The starting design is an antibody Fv that sits against the strands of a eumetazoan acylphosphatase and reaches over an adjoining loop. All structures and binding outcomes here come from computation, and none has been measured.

Target sequence: MSLLDKLVRIAVSIIIIDLQYTRLTALEHSLAGWVMNTSHKTVVGQLQGKKASVRLMKKWLKETGSPKSRIDRCKFSNEKTISSLEFSTFTIRK

Starting design: VH: QVQLVQSGAEVKKPGASVKVSCKASGYTFEFYDIHWVRQAPGQRLEWMGDILPVLDKTGYNQKFKGRVTITRDTSASTAYMELSSLRSEDTAVYYCARDEPFRLVSWGQGTLVTVSS VL: DIVMTQSPLSLPVTPGEPASISCRSRQSLLDKYYGYLLAWYLQKPGQSPQLLIYKVSNRASGVPDRFSGSGSGTDFTLKISRVEAEDVGVYYCFQSVSGPNTFGGGTKLEIK

Numbering is sequential along each chain. On the strands, heavy Phe31 rests against target Ala11, Trp34 and Gln46, heavy Tyr32 against target Met36, and heavy Pro101 along target Met36 to Thr38. At the loop, heavy Asp99 and the backbone of heavy Phe102 hydrogen-bond to target Ser39, and heavy Asp50 to target His40. The light chain gathers around target Lys41.

The first variant is light Asp31→Gly, which replaces a residue salt-bridged to target Lys41. With this substitution in place, the target is predicted to be engaged far worse than by the starting design, which remains the incumbent, or best design so far. No reliable bound arrangement emerges. Glycine has no charge to offer the lysine and makes a loop more flexible, and either effect could contribute.

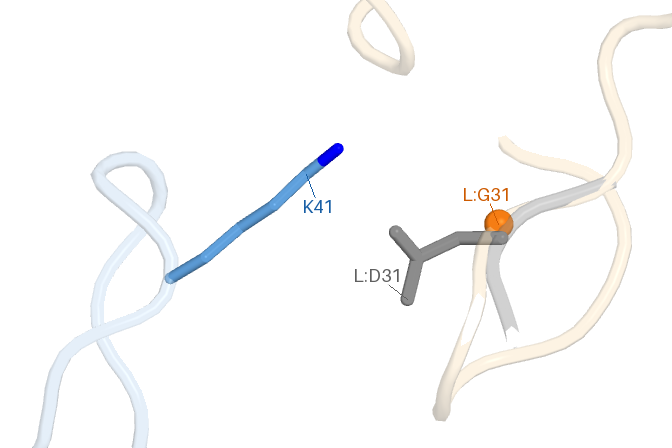
Light Asp31→Gly is laid onto the earlier pose beside target Lys41, with the old side chain gray, the new residue orange and the target blue. Each close-up shows one of several predicted models, with close polar atoms joined by dashes; the description keeps to bonds found in a majority of the models.

The next variant combines heavy Tyr32→Asn, heavy Asp33→Arg and light Tyr34→Phe. Heavy Tyr32 lies on target Met36, heavy Asp33 grazes target Ser39 and His40, and light Tyr34 lies on target Asn37 and Lys41. Following these substitutions, the target is expected to be bound far worse than by the incumbent. The binder cannot be placed with confidence. Lost aromatic packing or a bulky charge reversal could be responsible, but the effects cannot be separated.

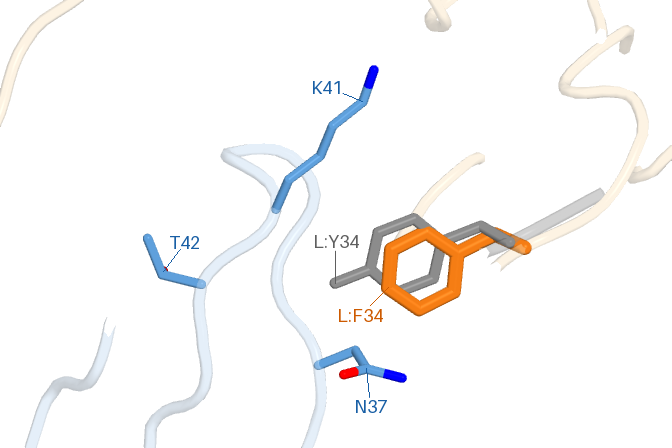
Light Tyr34→Phe is laid onto the earlier pose near target Asn37, Lys41 and Thr42.

Heavy Glu100→Asp shortens an acidic side chain that has no steady contact with the target. The binder bearing it is predicted to engage the target about as tightly as the incumbent does, so glutamate stays. The aspartate only brushes target Lys94. Keeping the same charge at the margin of an interface probably changes little.

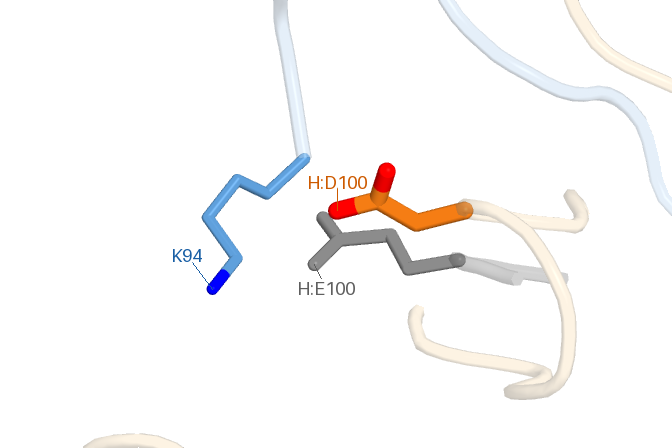
Heavy Glu100→Asp is shown with target Lys94.

Light Asp31→Tyr puts an aromatic ring in place of the acid paired with target Lys41. This variant is computed to be a far weaker binder than the incumbent, and its position on the target is uncertain. Since both a tiny and a large neutral replacement fare badly, the negative charge is probably what matters here.

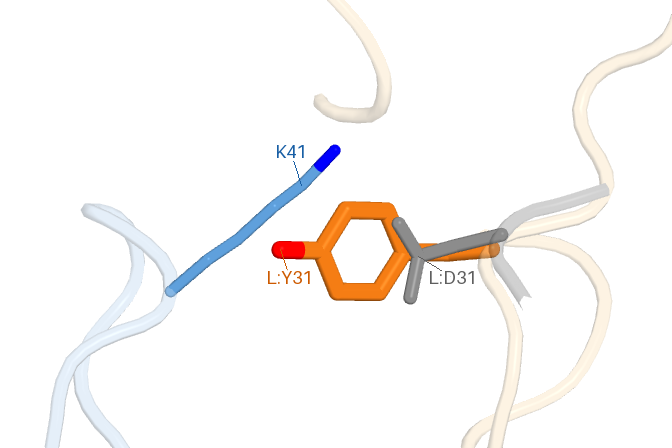
Light Asp31→Tyr is laid onto the earlier pose beside target Lys41.

Heavy Phe31→Asn, heavy Lys57→Tyr and light Val97→Trp come together. The phenylalanine covers target Ala11, Trp34 and Gln46, the lysine skims target His40 and Thr42, and the valine backbone hydrogen-bonds to target Lys41. Owing to these substitutions, the modelled complex weakens greatly relative to the incumbent. There is no dependable structure to inspect, so lost packing on the strands and crowding by the new rings both remain conjectures.

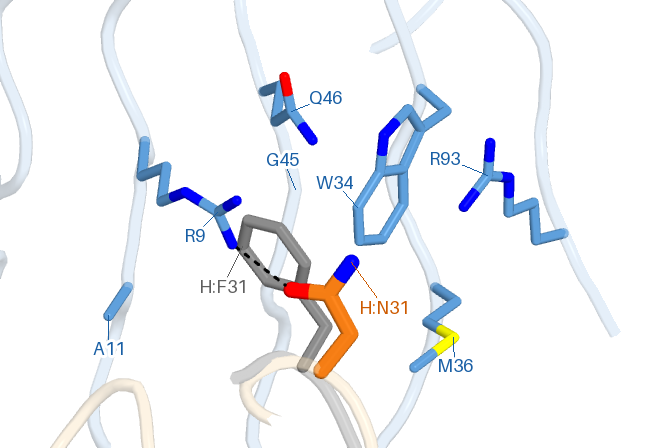
Heavy Phe31→Asn is shown among target residues including Ala11, Trp34, Met36 and Gln46.

Another combination is heavy Phe31→Glu, heavy Lys57→Asp and light Leu37→Phe. The heavy residues make the contacts just described, while light Leu37 has no lasting partner on the target. Relative to the incumbent, predicted binding deteriorates sharply, again without a trustworthy placement. Both combinations change heavy positions 31 and 57 alongside a light residue, so neither shows which position is sensitive.

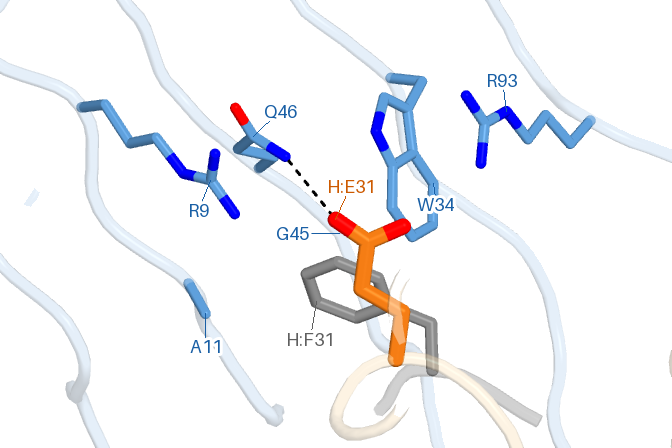
Heavy Phe31→Glu is shown among target residues including Arg9, Trp34, Gln46 and Arg93.

Heavy Asp33→Ala, heavy Gly59→His and light Ser96→Trp alter residues with little contact. The aspartate grazes target Ser39 and His40, the glycine just reaches target His40, and the serine touches nothing on the target steadily. With these in place, the target is predicted to be engaged better than by the incumbent, and all three are carried forward. Heavy His59 now hydrogen-bonds to and presses against target His40, light Trp96 lies on target Ser39, and heavy Ala33 makes no steady contact. A closer fit around the loop plausibly explains the gain, though the credit belongs to the set.

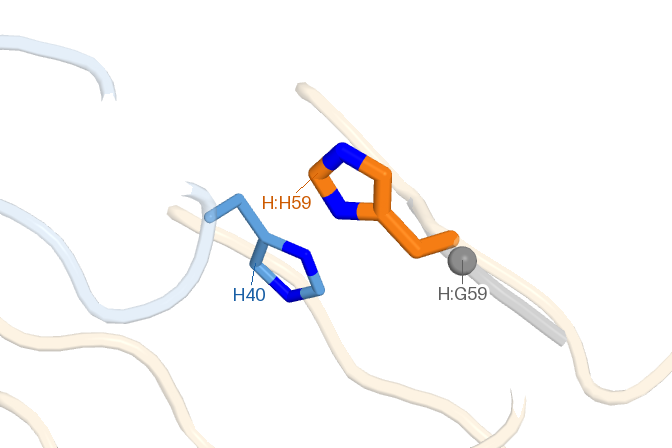
Heavy Gly59→His is shown with target His40.

Light Val97→Phe enlarges a residue whose backbone hydrogen-bonds to target Lys41. Following this substitution, the target is expected to be bound better than by the incumbent, and phenylalanine is kept. The same backbone bond remains and no new contact appears, so the contacts do not explain the improvement.

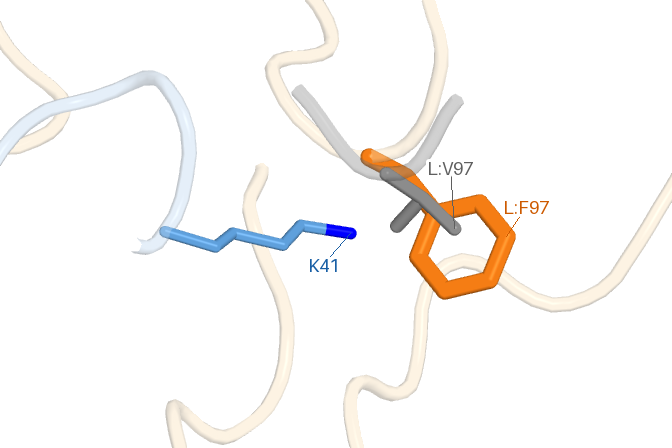
Light Val97→Phe is shown with target Lys41.

Light Phe97→Tyr adds a hydroxyl to that residue, which still holds target Lys41 through its backbone. The binder bearing tyrosine is predicted to engage the target about as tightly as the incumbent does, and phenylalanine stays. The bond persists, and the backbone of heavy Val54 gains one to target Ser77 without evident benefit. The hydroxyl seems to be tolerated but unused.

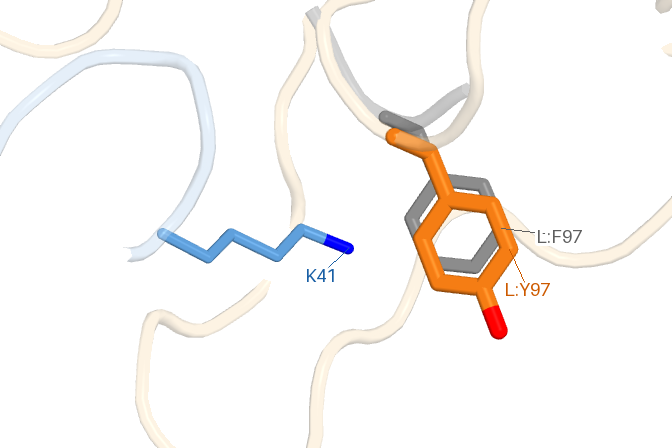
Light Phe97→Tyr is shown with target Lys41.

Heavy Phe102→Tyr arrives with light Leu37→Asp and light Phe97→Leu. In the incumbent, heavy Phe102 lies against target Ser39 and Lys41 and bonds to that serine through its backbone. Light Leu37 brushes target Lys41, and light Phe97 has its backbone bond there. This variant is computed to be a weaker binder than the incumbent.

Both backbone bonds survive. Heavy Tyr102 contacts target Thr38 and Ser39 and hydrogen-bonds to the threonine's backbone, but it no longer packs against target Lys41. Light Asp37 finds no steady partner, and heavy Phe31 loses touch with target Ala11. Giving up the ring at light 97 may contribute, although no substitution is isolated. An added hydrogen bond does not guarantee a better design.

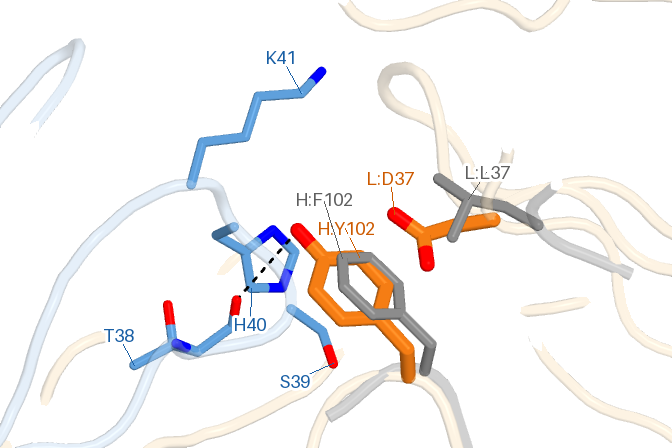
Heavy Phe102→Tyr and light Leu37→Asp are shown with target Thr38, Ser39, His40 and Lys41.

Light Tyr34→Val replaces a ring that lies on target Asn37 and Lys41 and, in the incumbent, hydrogen-bonds to the lysine's backbone. Owing to this substitution, the modelled complex weakens, and tyrosine is retained. Valine scarcely reaches target Asn37, and heavy Phe102 also loses its contact with target Lys41. The short, branched side chain probably cannot span the gap.

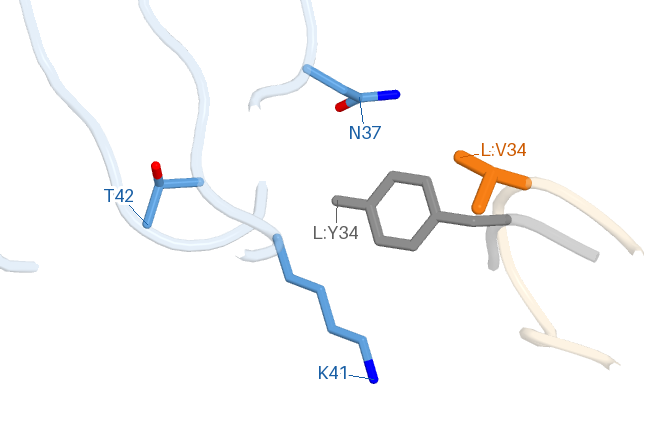
Light Tyr34→Val is shown with target Asn37, Lys41 and Thr42.

Heavy Glu30→Trp replaces an acid that forms a salt bridge with target Arg9 and a hydrogen bond with target Asn78. Relative to the incumbent, predicted binding deteriorates. Tryptophan leans on target Asn78 but makes neither polar interaction, and heavy Phe102 again parts from target Lys41. The added surface apparently does not repay the loss of a complementary charge.

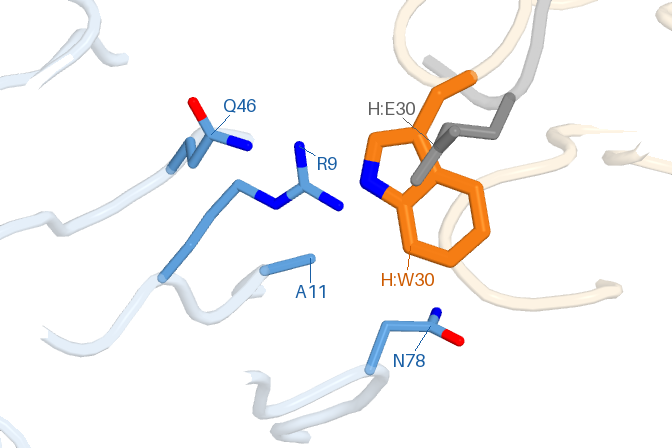
Heavy Glu30→Trp is shown with target Arg9, Ala11, Gln46 and Asn78.

Heavy Phe102→Leu exchanges the ring lying against target Ser39 and Lys41 for a smaller aliphatic group. With leucine in place, the target is predicted to be engaged far worse than by the incumbent. The packing and backbone bond at target Ser39 remain, while the contact with target Lys41 goes. That modest change hardly explains so large a penalty, and the flat ring may also help hold its own loop in shape.

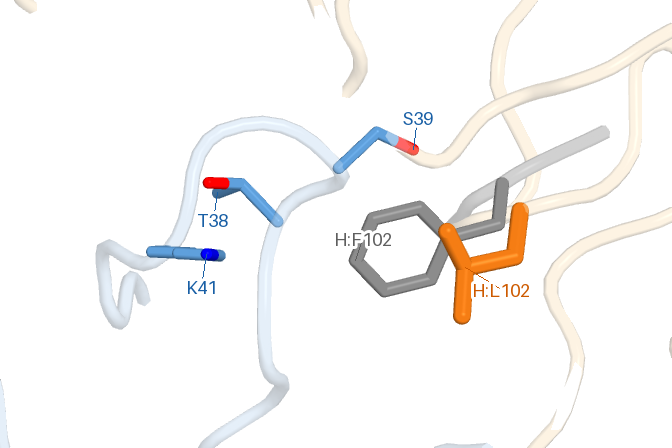
Heavy Phe102→Leu is shown with target Thr38, Ser39 and Lys41.

Heavy Phe31→Asp places a small acid where the ring covers target Ala11, Trp34 and Gln46. Following this substitution, the target is expected to be bound better than by the incumbent, and the variant takes its place. Aspartate keeps contact with target Trp34 and adds a salt bridge to target Arg93, which probably outweighs the lost packing. Asparagine and glutamate appeared here only alongside other substitutions in an earlier design, so those losses never established a need for the ring.

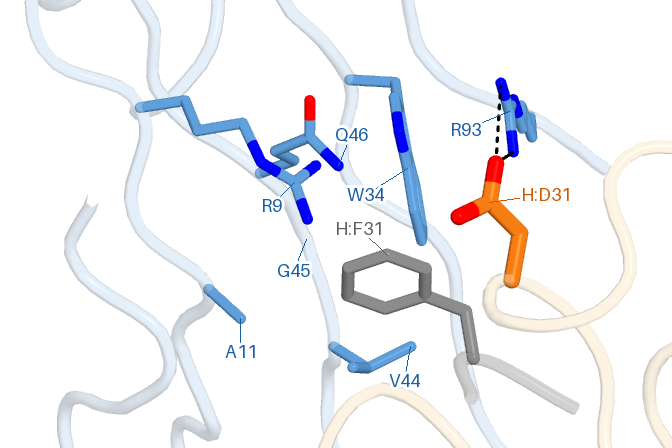
Heavy Phe31→Asp is shown among target residues including Ala11, Trp34, Gln46 and Arg93.

Heavy Phe102→Arg brings a flexible, positive side chain to the position that contacts target Ser39 and Lys41. The binder bearing it is predicted to engage the target far less tightly than the incumbent does, and no convincing pose is found. Repulsion from the lysine is possible, but neutral leucine also fares badly, which points to loss of the ring as the shared cause.

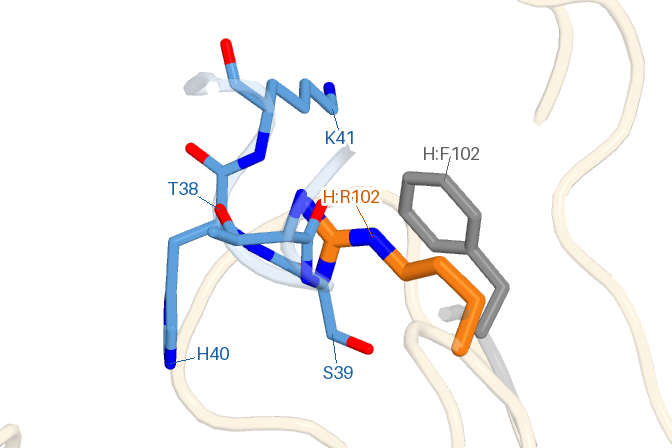
Heavy Phe102→Arg is laid onto the earlier pose beside target Thr38, Ser39, His40 and Lys41.

Heavy Val54→Ile is paired with light Tyr34→Leu. The valine backbone hydrogen-bonds to target Asn78, and the tyrosine rests on target Asn37 and Lys41. This variant is computed to be a stronger binder than the incumbent, and both substitutions are kept. Heavy Ile54 preserves the backbone bond and reaches target Ala11, while light Leu34 maintains both packing contacts. Leucine extends further than the valine tried there, suggesting that reach matters more than aromaticity at light 34. Neither substitution can be credited alone.

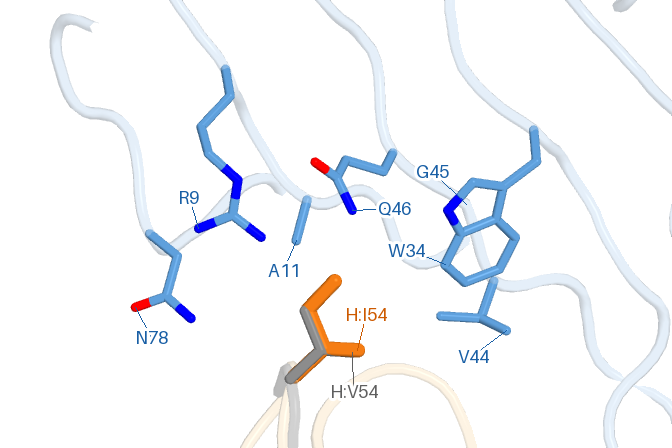
Heavy Val54→Ile is shown among target residues including Ala11, Val44 and Asn78.

Heavy Pro101→Ala is paired with light Trp96→His. The proline nestles against target Met36, Asn37 and Lys94, and the tryptophan covers target Ser39. Owing to these substitutions, the modelled complex weakens greatly relative to the incumbent, leaving no reliable pose. Both side chains shrink, and losing proline frees the backbone, so poorer packing and a looser loop are plausible causes that cannot be told apart.

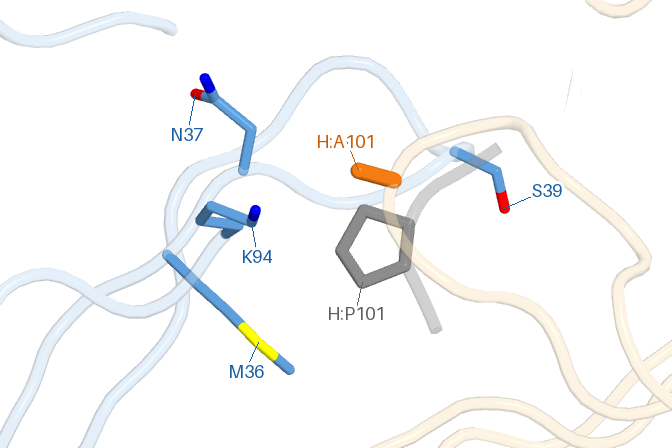
Heavy Pro101→Ala is shown with target Met36, Asn37, Ser39 and Lys94.

The best design overall carries heavy Phe31→Asp, Asp33→Ala, Val54→Ile and Gly59→His, with light Tyr34→Leu, Ser96→Trp and Val97→Phe. It is predicted to bind far better than the starting design, through a confidently modelled interface.

Final design: VH: QVQLVQSGAEVKKPGASVKVSCKASGYTFEDYAIHWVRQAPGQRLEWMGDILPILDKTHYNQKFKGRVTITRDTSASTAYMELSSLRSEDTAVYYCARDEPFRLVSWGQGTLVTVSS VL: DIVMTQSPLSLPVTPGEPASISCRSRQSLLDKYLGYLLAWYLQKPGQSPQLLIYKVSNRASGVPDRFSGSGSGTDFTLKISRVEAEDVGVYYCFQWFSGPNTFGGGTKLEIK

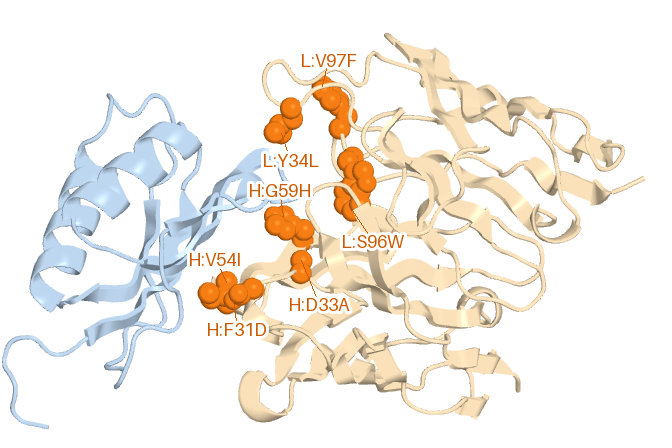
The whole final complex is shown with the target pale blue, the binder pale orange and the side chains that differ from the start as orange spheres.

For this target, the predictions favor acids placed opposite its basic residues: light Asp31 at target Lys41, heavy Glu30 at target Arg9 and heavy Asp31 at target Arg93. They also favor enclosing the loop with rings and hydrogen-bonding groups, with heavy Asp99, heavy Phe102 and light Trp96 at target Ser39, and heavy Trp47, Asp50 and His59 at target His40. On the strands, the favored design offers hydrophobic packing from heavy Ile54 and Pro101, and a side chain at light 34 long enough to reach target Asn37 and Lys41. Phenylalanine or tyrosine suits light 97. Support for heavy Ile54, His59 and Pro101 and light Trp96 comes only from combined substitutions, and heavy Trp47, Asp50 and Asp99 are never varied.

The predictions argue against removing the acid at light 31, trading the one at heavy 30 for bulk, shortening light 34 to valine, or replacing the ring at heavy 102 with an aliphatic or positive side chain.